# Designing an antibody Fv against a YkoF-domain protein

The target is a putative thiamin/hydroxymethyl pyrimidine-binding YkoF domain protein from Bacillales incertae sedis.

Target sequence (residues cited without a prefix): MIISAQVALYPLSRPDIDQIVSDALAELEKLKVEGLQIEVGSMSSVLRGEEELVWRAIRLLFSEGGKKNPVVLHVTVSNECGC

Starting Fv (heavy chain H: and light chain L:, each numbered sequentially): VH: QVQLQQSGPGLVKPSGTLSLTCAVSGASISGYYYWSWVRQSPGRGLEWIGGIYYTGSSDYSPSLKSRVTMSVDQPKNQFSLHLTSVTAADTAVYYCARMAYSSSYWGQGTLVTVSS VL: DIQLTQSPSSLSVSVGDRVTITCRASQAIHFFLAWYQQKPGKAPKLLLYAADTLASGVPSRFSGSGSGTDFTLTISSLQPEDFATYYCQHRYEWHFFGGGTKVEIK

All structures and binding effects here come from computation, and none has been measured.

## H:Y34Q and H:Y101H

The affinity of the H:Y34Q, H:Y101H variant is estimated to be far below that of the starting design. H:Y34 in CDR-H1 originally rests against target V33. H:Y101 in CDR-H3 lies against E34, E52 and L53, and hydrogen-bonds to R56 and, through its backbone, E50. Both replacements offer less nonpolar surface, but the variant cannot be placed reliably and their effects cannot be separated.

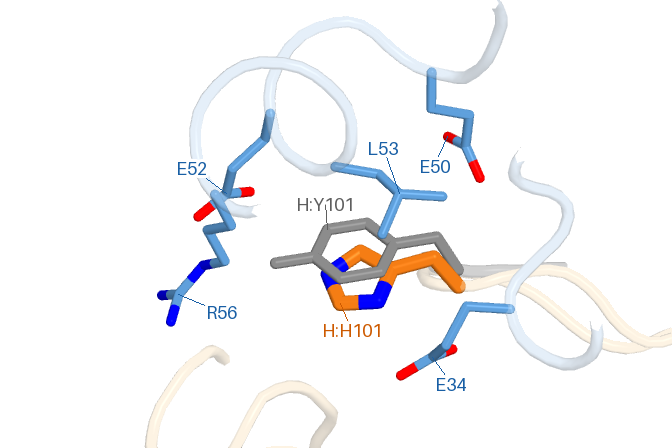
H:Y101H is laid onto the earlier pose near E34, E50, E52, L53 and R56, with the old side chain gray, the new one orange and target residues blue. These views use one predicted model apiece and draw its polar contacts as dashes; some don't hold up in repeat predictions, and the text doesn't count them.

## L:Y92F

L:Y92F appears to impair predicted binding. This CDR-L3 tyrosine hydrogen-bonds to target E27 and leans on K30 and L31 in the same helix. Phenylalanine lacks the hydroxyl, which may matter in this background, although the pose is too uncertain to tell. The starting design remains the current lead.

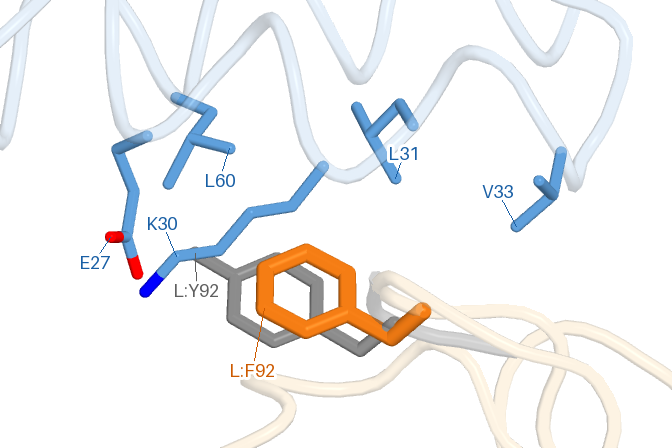
L:Y92F is shown with target E27, K30 and L31.

## H:Y32G and L:F31L

Were the binder to take on H:Y32G and L:F31L, the predicted result would be better binding. In CDR-H1, H:Y32 covers target I2, Q37, R48 and C83, whereas glycine only grazes G35 and Q37. H:Y53 also loses its contact with Q37. In CDR-L1, leucine settles against R56, which phenylalanine only brushes.

Either a freer heavy-chain loop or a better fit at R56 could outweigh the lost contacts. Both edits enter the current lead.

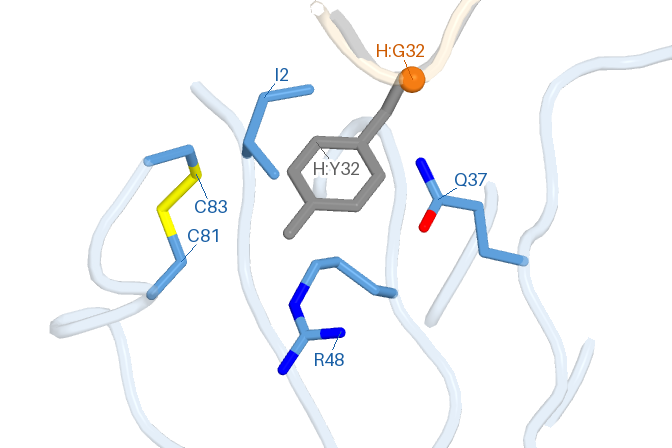
H:Y32G is shown with target I2, Q37, R48 and C83.

## L:H30F and L:Y92D

When L:H30F and L:Y92D are introduced into the current lead, predicted binding declines sharply. L:H30 in CDR-L1 normally contacts target L60. Aspartate at L:92 removes the ring beside K30 and L31 and would bring negative charge near E27. That is a plausible cost, but no dependable pose emerges and neither edit is isolated.

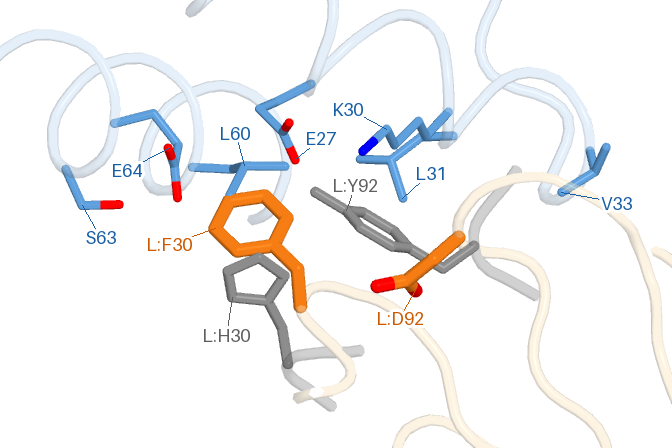
L:Y92D and L:H30F are laid onto the earlier pose near target E27, K30, L31 and L60.

## H:Y101M

The computed outcome of H:Y101M is weaker engagement of the target. Methionine keeps tyrosine's contacts with E34, E52, L53 and R56 and the backbone bond to E50, but loses the hydrogen bonds to R56 and the E34 backbone. New contacts elsewhere with I2, Q37 and E52 do not compensate. A flexible chain may fill this site less well than a rigid phenol ring.

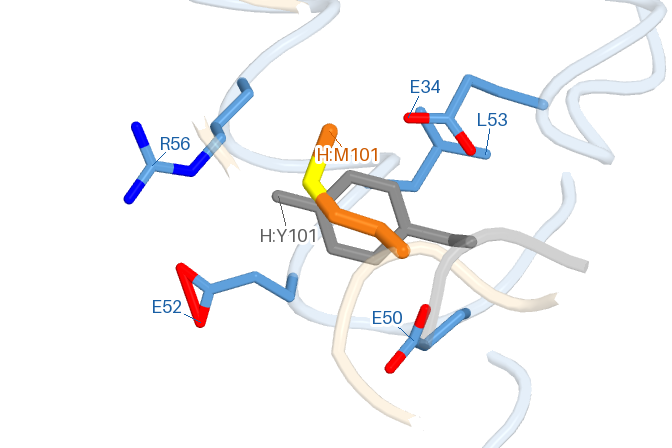
H:Y101M is shown among target E34, E50, E52, L53 and R56.

## H:S57T and L:F32W

If H:S57T and L:F32W are introduced, binding is expected to weaken. Threonine in CDR-H2 gives up serine's marginal contact with target K32. Tryptophan in CDR-L1 keeps phenylalanine's contacts with L31 and R56 and also reaches L53. These changes do not clearly explain the decline, and the wider reach brings no net benefit in this pair.

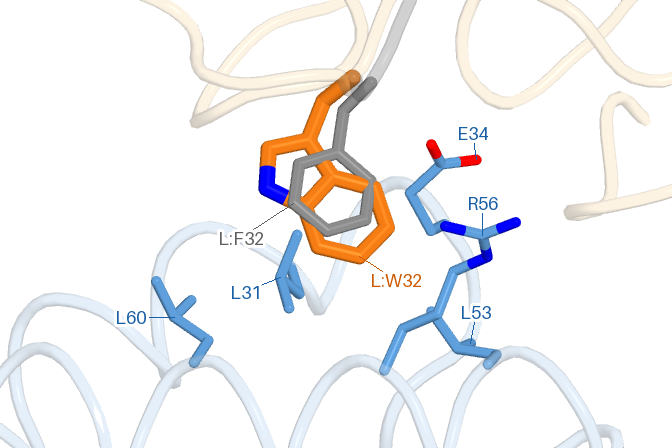
L:F32W is shown with target L31, L53, R56 and L60.

## L:Y49I

The L:Y49I variant's affinity is estimated to be much lower than the current lead's. This framework tyrosine only skims target E52, and isoleucine makes no lasting contact. Elsewhere, H:Y101 loses its backbone bond with E34, while H:Y33 gains I2 and E50 and H:W48 gains V33. The contacts hardly account for so large a drop, so the tyrosine may help support the neighboring loops.

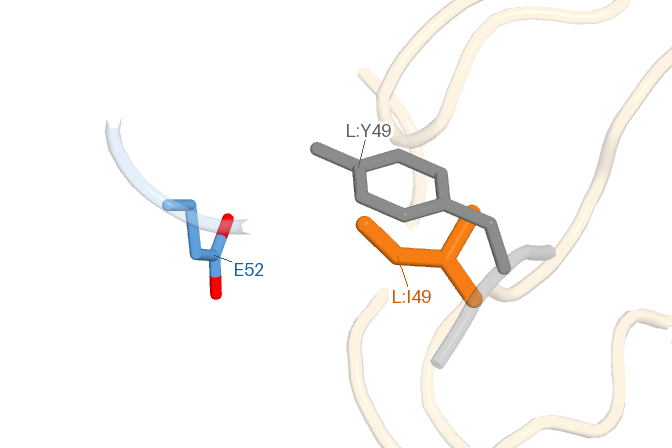
L:Y49I is shown beside target E52.

## H:Y34F and L:W94H

H:Y34F with L:W94H appears to leave predicted binding about the same. Phenylalanine rests against target V33 as tyrosine does, and histidine in CDR-L3 remains as peripheral to V33 as tryptophan. Valine's nonpolar side chain has no use for a hydroxyl, so the ring at H:34 probably suffices. Neither edit is carried forward.

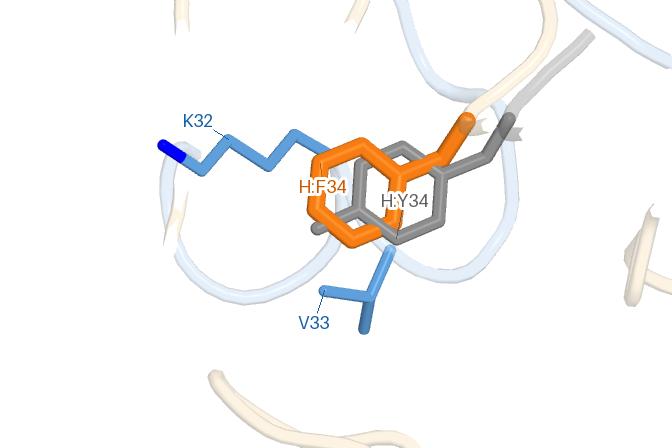
H:Y34F is shown with target K32 and V33.

## H:Y101T

Were the binder to take on H:Y101T, the modelled result would be a loss of binding. Threonine hydrogen-bonds to target E34 and retains the E52 contact and the backbone bond to E50, but no longer reaches L53 or R56. H:Y33 gains I2 and H:Y53 gains G35, without making up the difference. Together with methionine, this suggests that the site prefers tyrosine's size and shape.

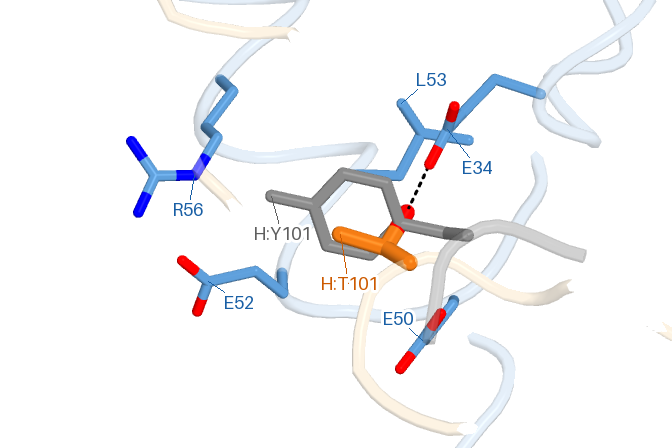
H:Y101T is shown among target E34, E50, E52, L53 and R56.

## H:S57N and L:H30Y

When H:S57N and L:H30Y go into the current lead, computed binding declines. Asparagine loses serine's light contact with target K32. Tyrosine keeps histidine's contact with L60 and adds a hydrogen bond to E64, which looks favorable. The contacts leave the result unexplained, though both losing pairs that replace H:S57 enlarge it, hinting that a small residue fits best.

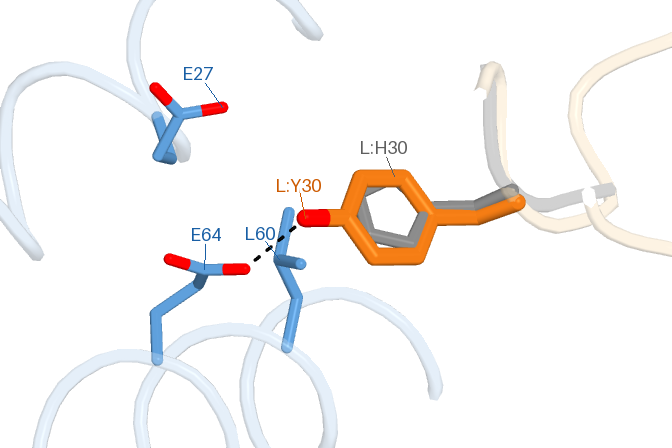
L:H30Y is shown with target E27, L60 and E64.

## H:S102G and L:W94H

The predicted outcome of H:S102G with L:W94H is poorer engagement. H:S102 in CDR-H3 holds target E50 through both backbone and hydroxyl, whereas glycine makes no stable contact. Neighboring H:Y101 also loses its backbone bonds to E34 and E50. L:94 stays at the fringe of V33. Since L:W94H is tolerated alongside H:Y34F, the missing serine and a looser loop are the likelier causes.

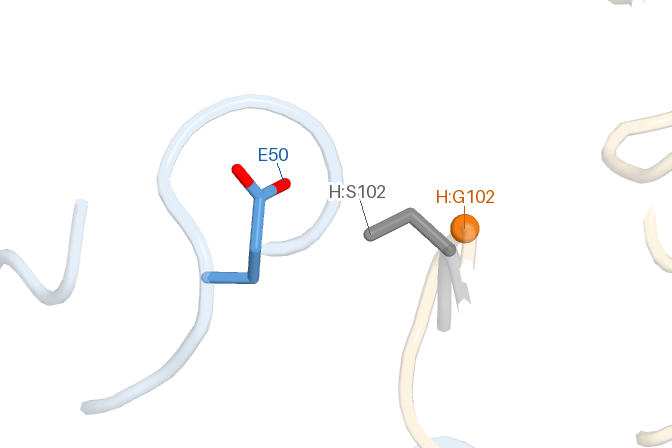
H:S102G is shown beside target E50.

## L:L31D

If L:L31D is introduced, binding is expected to improve. Leucine simply lies against target R56, while aspartate forms a salt bridge with it, and this charge match probably drives the gain. H:Y33 also picks up I2, and H:Y53 picks up G35 and Q37. H:Y101 loses its hydrogen bonds to R56 and the E34 backbone, so these seem dispensable here. The edit joins the current lead.

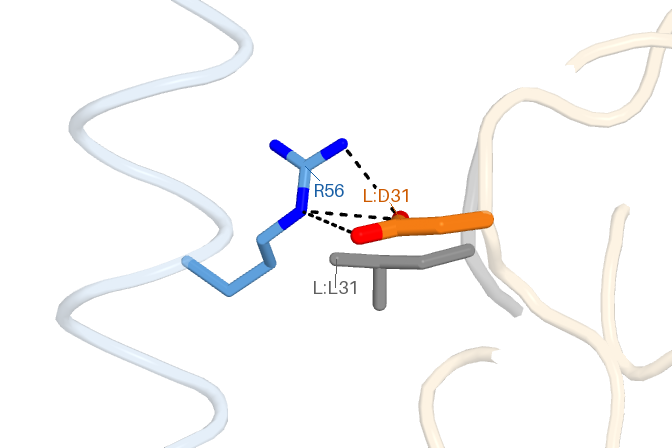
L:L31D is shown beside target R56.

## H:Y53F and L:Y92F

The H:Y53F, L:Y92F variant's affinity is estimated to exceed the current lead's. In CDR-H2, H:F53 gives up tyrosine's hydrogen bonds to the target backbone at K32, G35 and L36, but keeps its ring against K32, G35 and Q37. L:F92 stays on K30 and L31 and now lies against E27, whose hydrogen bond passes to L:H30.

Burying a hydroxyl costs its bonds to water, so the bare rings may be the better trade. However, L:Y92F alone is predicted to weaken the starting design, so its effect may depend on context, or H:Y53F may outweigh it. Both edits are kept.

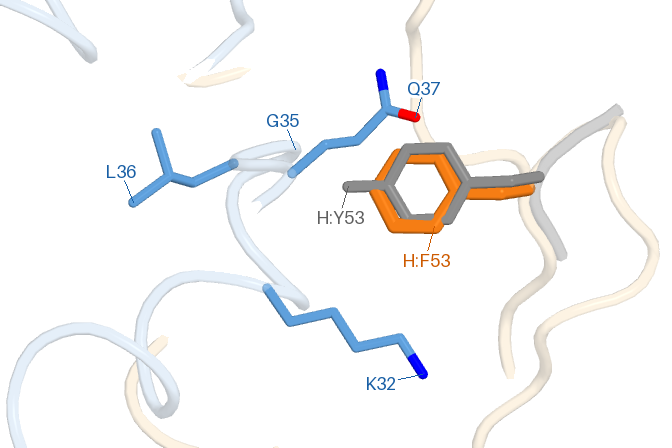
H:Y53F is shown with target K32, G35, L36 and Q37.

## H:S58R and L:F92R

H:S58R with L:F92R appears to impair modelled binding severely. Arginine at H:58 in CDR-H2 loses serine's faint contact with target K32, and H:F53 and H:D59 no longer lie snugly against that lysine. L:R92 forms a salt bridge and a backbone hydrogen bond with E27, but leaves L31 and brings like charge close to K30. L:H30 loses its E27 bond. Both arginines may be poorly suited to the nearby lysines.

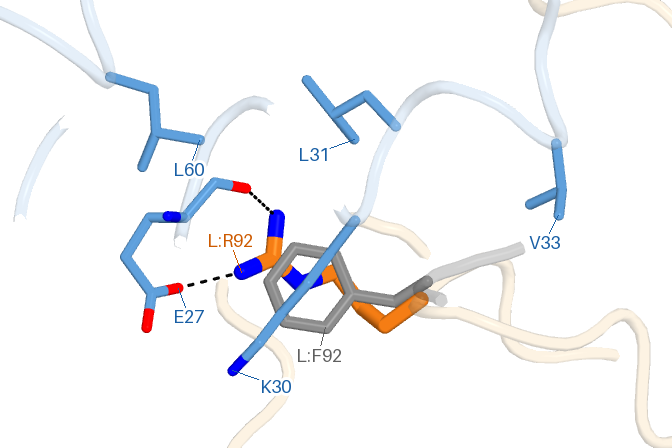
L:F92R is shown with target E27, K30 and L31.

## H:F53W and L:D31Y

Were the binder to take on H:F53W and L:D31Y, the predicted result would be a large loss of binding. Tryptophan keeps target G35 and Q37 but trades K32 for L36. Tyrosine still touches R56 but cannot form aspartate's salt bridge, and L:F32 loses L60. The missing charge pair probably contributes, though the bulkier ring at H:53 may too.

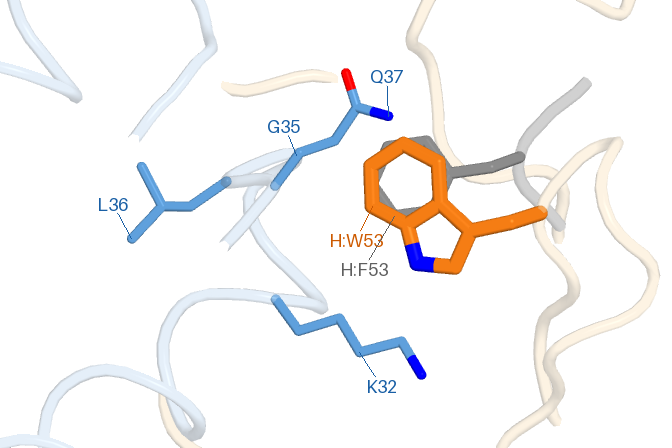
H:F53W is shown with target K32, G35, L36 and Q37.

## L:R91Y and L:H95W

When L:R91Y and L:H95W are introduced into CDR-L3, predicted binding falls steeply. L:R91 normally forms a salt bridge with target E34, while L:H95 contacts V33 and hydrogen-bonds to its backbone. Tyrosine removes the charge and tryptophan may crowd V33, but with no trustworthy pose these remain inferences.

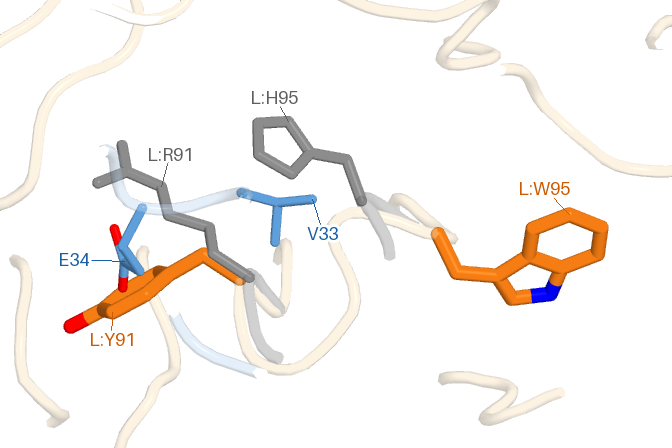
L:R91Y and L:H95W are laid onto the earlier pose near target V33 and E34.

## H:D59N and L:F92E

The computed outcome of H:D59N with L:F92E is much weaker engagement, in a different pose. H:D59 in CDR-H2 loses its salt bridge with target K32, and the asparagine only brushes E39 and V40. L:E92 leaves E27, K30 and L31 and hydrogen-bonds to Q6. Losing a charge pair while placing an acid near E27 may undermine the original pose. The current lead stands.

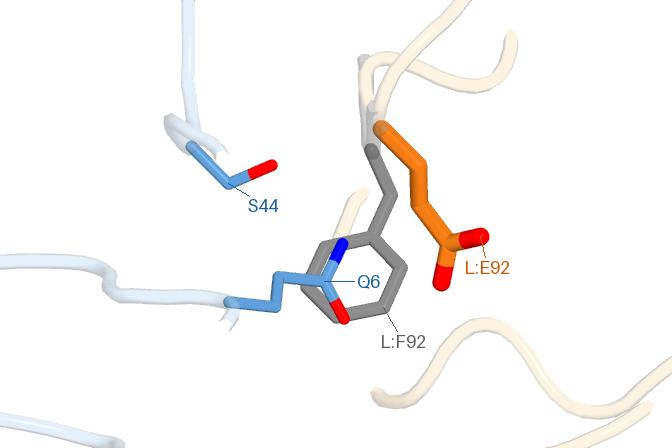
L:F92E is shown near target Q6 and S44, with the old binder laid onto the new pose.

## The resulting design

The best design overall carries H:Y32G, H:Y53F, L:F31D (by way of leucine) and L:Y92F. It is predicted to bind far better than the start, with a confidently modelled interface.

Final sequence: VH: QVQLQQSGPGLVKPSGTLSLTCAVSGASISGGYYWSWVRQSPGRGLEWIGGIFYTGSSDYSPSLKSRVTMSVDQPKNQFSLHLTSVTAADTAVYYCARMAYSSSYWGQGTLVTVSS VL: DIQLTQSPSSLSVSVGDRVTITCRASQAIHDFLAWYQQKPGKAPKLLLYAADTLASGVPSRFSGSGSGTDFTLTISSLQPEDFATYYCQHRFEWHFFGGGTKVEIK

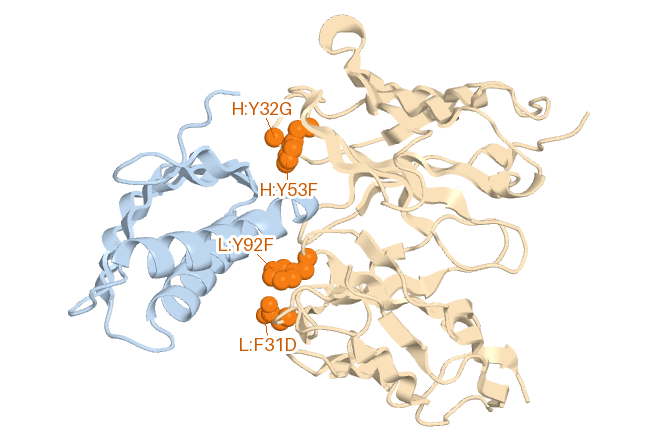
The final complex has the target in pale blue, the binder in pale orange and the side chains that differ from the start as orange spheres.

## What this target wants

The predictions favor complementary charges on the target's helices: aspartate at L:31 for R56, aspartate at H:59 for K32 and arginine at L:91 for E34. Only the first is supported by a single edit.

They also favor aromatic rings of moderate size. Tyrosine suits H:101 against E34, E52, L53 and R56, with serine at H:102 holding E50. Phenylalanine suits H:53 over K32, G35 and Q37, L:32 against L31, R56 and L60, and, in the final context, L:92 along E27, K30 and L31. Target V33 accepts tyrosine or phenylalanine at H:34, with histidine at L:95 bonding to its backbone. L:H30 spans E27 and L60, and L:E93 pairs backbones with K30. H:32 can be as small as glycine.

The predictions argue against replacing H:Y101 or framework L:Y49. On evidence from paired edits, they also discourage charge at L:92, glycine at H:102, larger residues at H:57 and H:58, and tryptophan at H:53, L:32 or L:95. An added contact is not enough by itself, since several designs gain one and are still predicted to bind less well.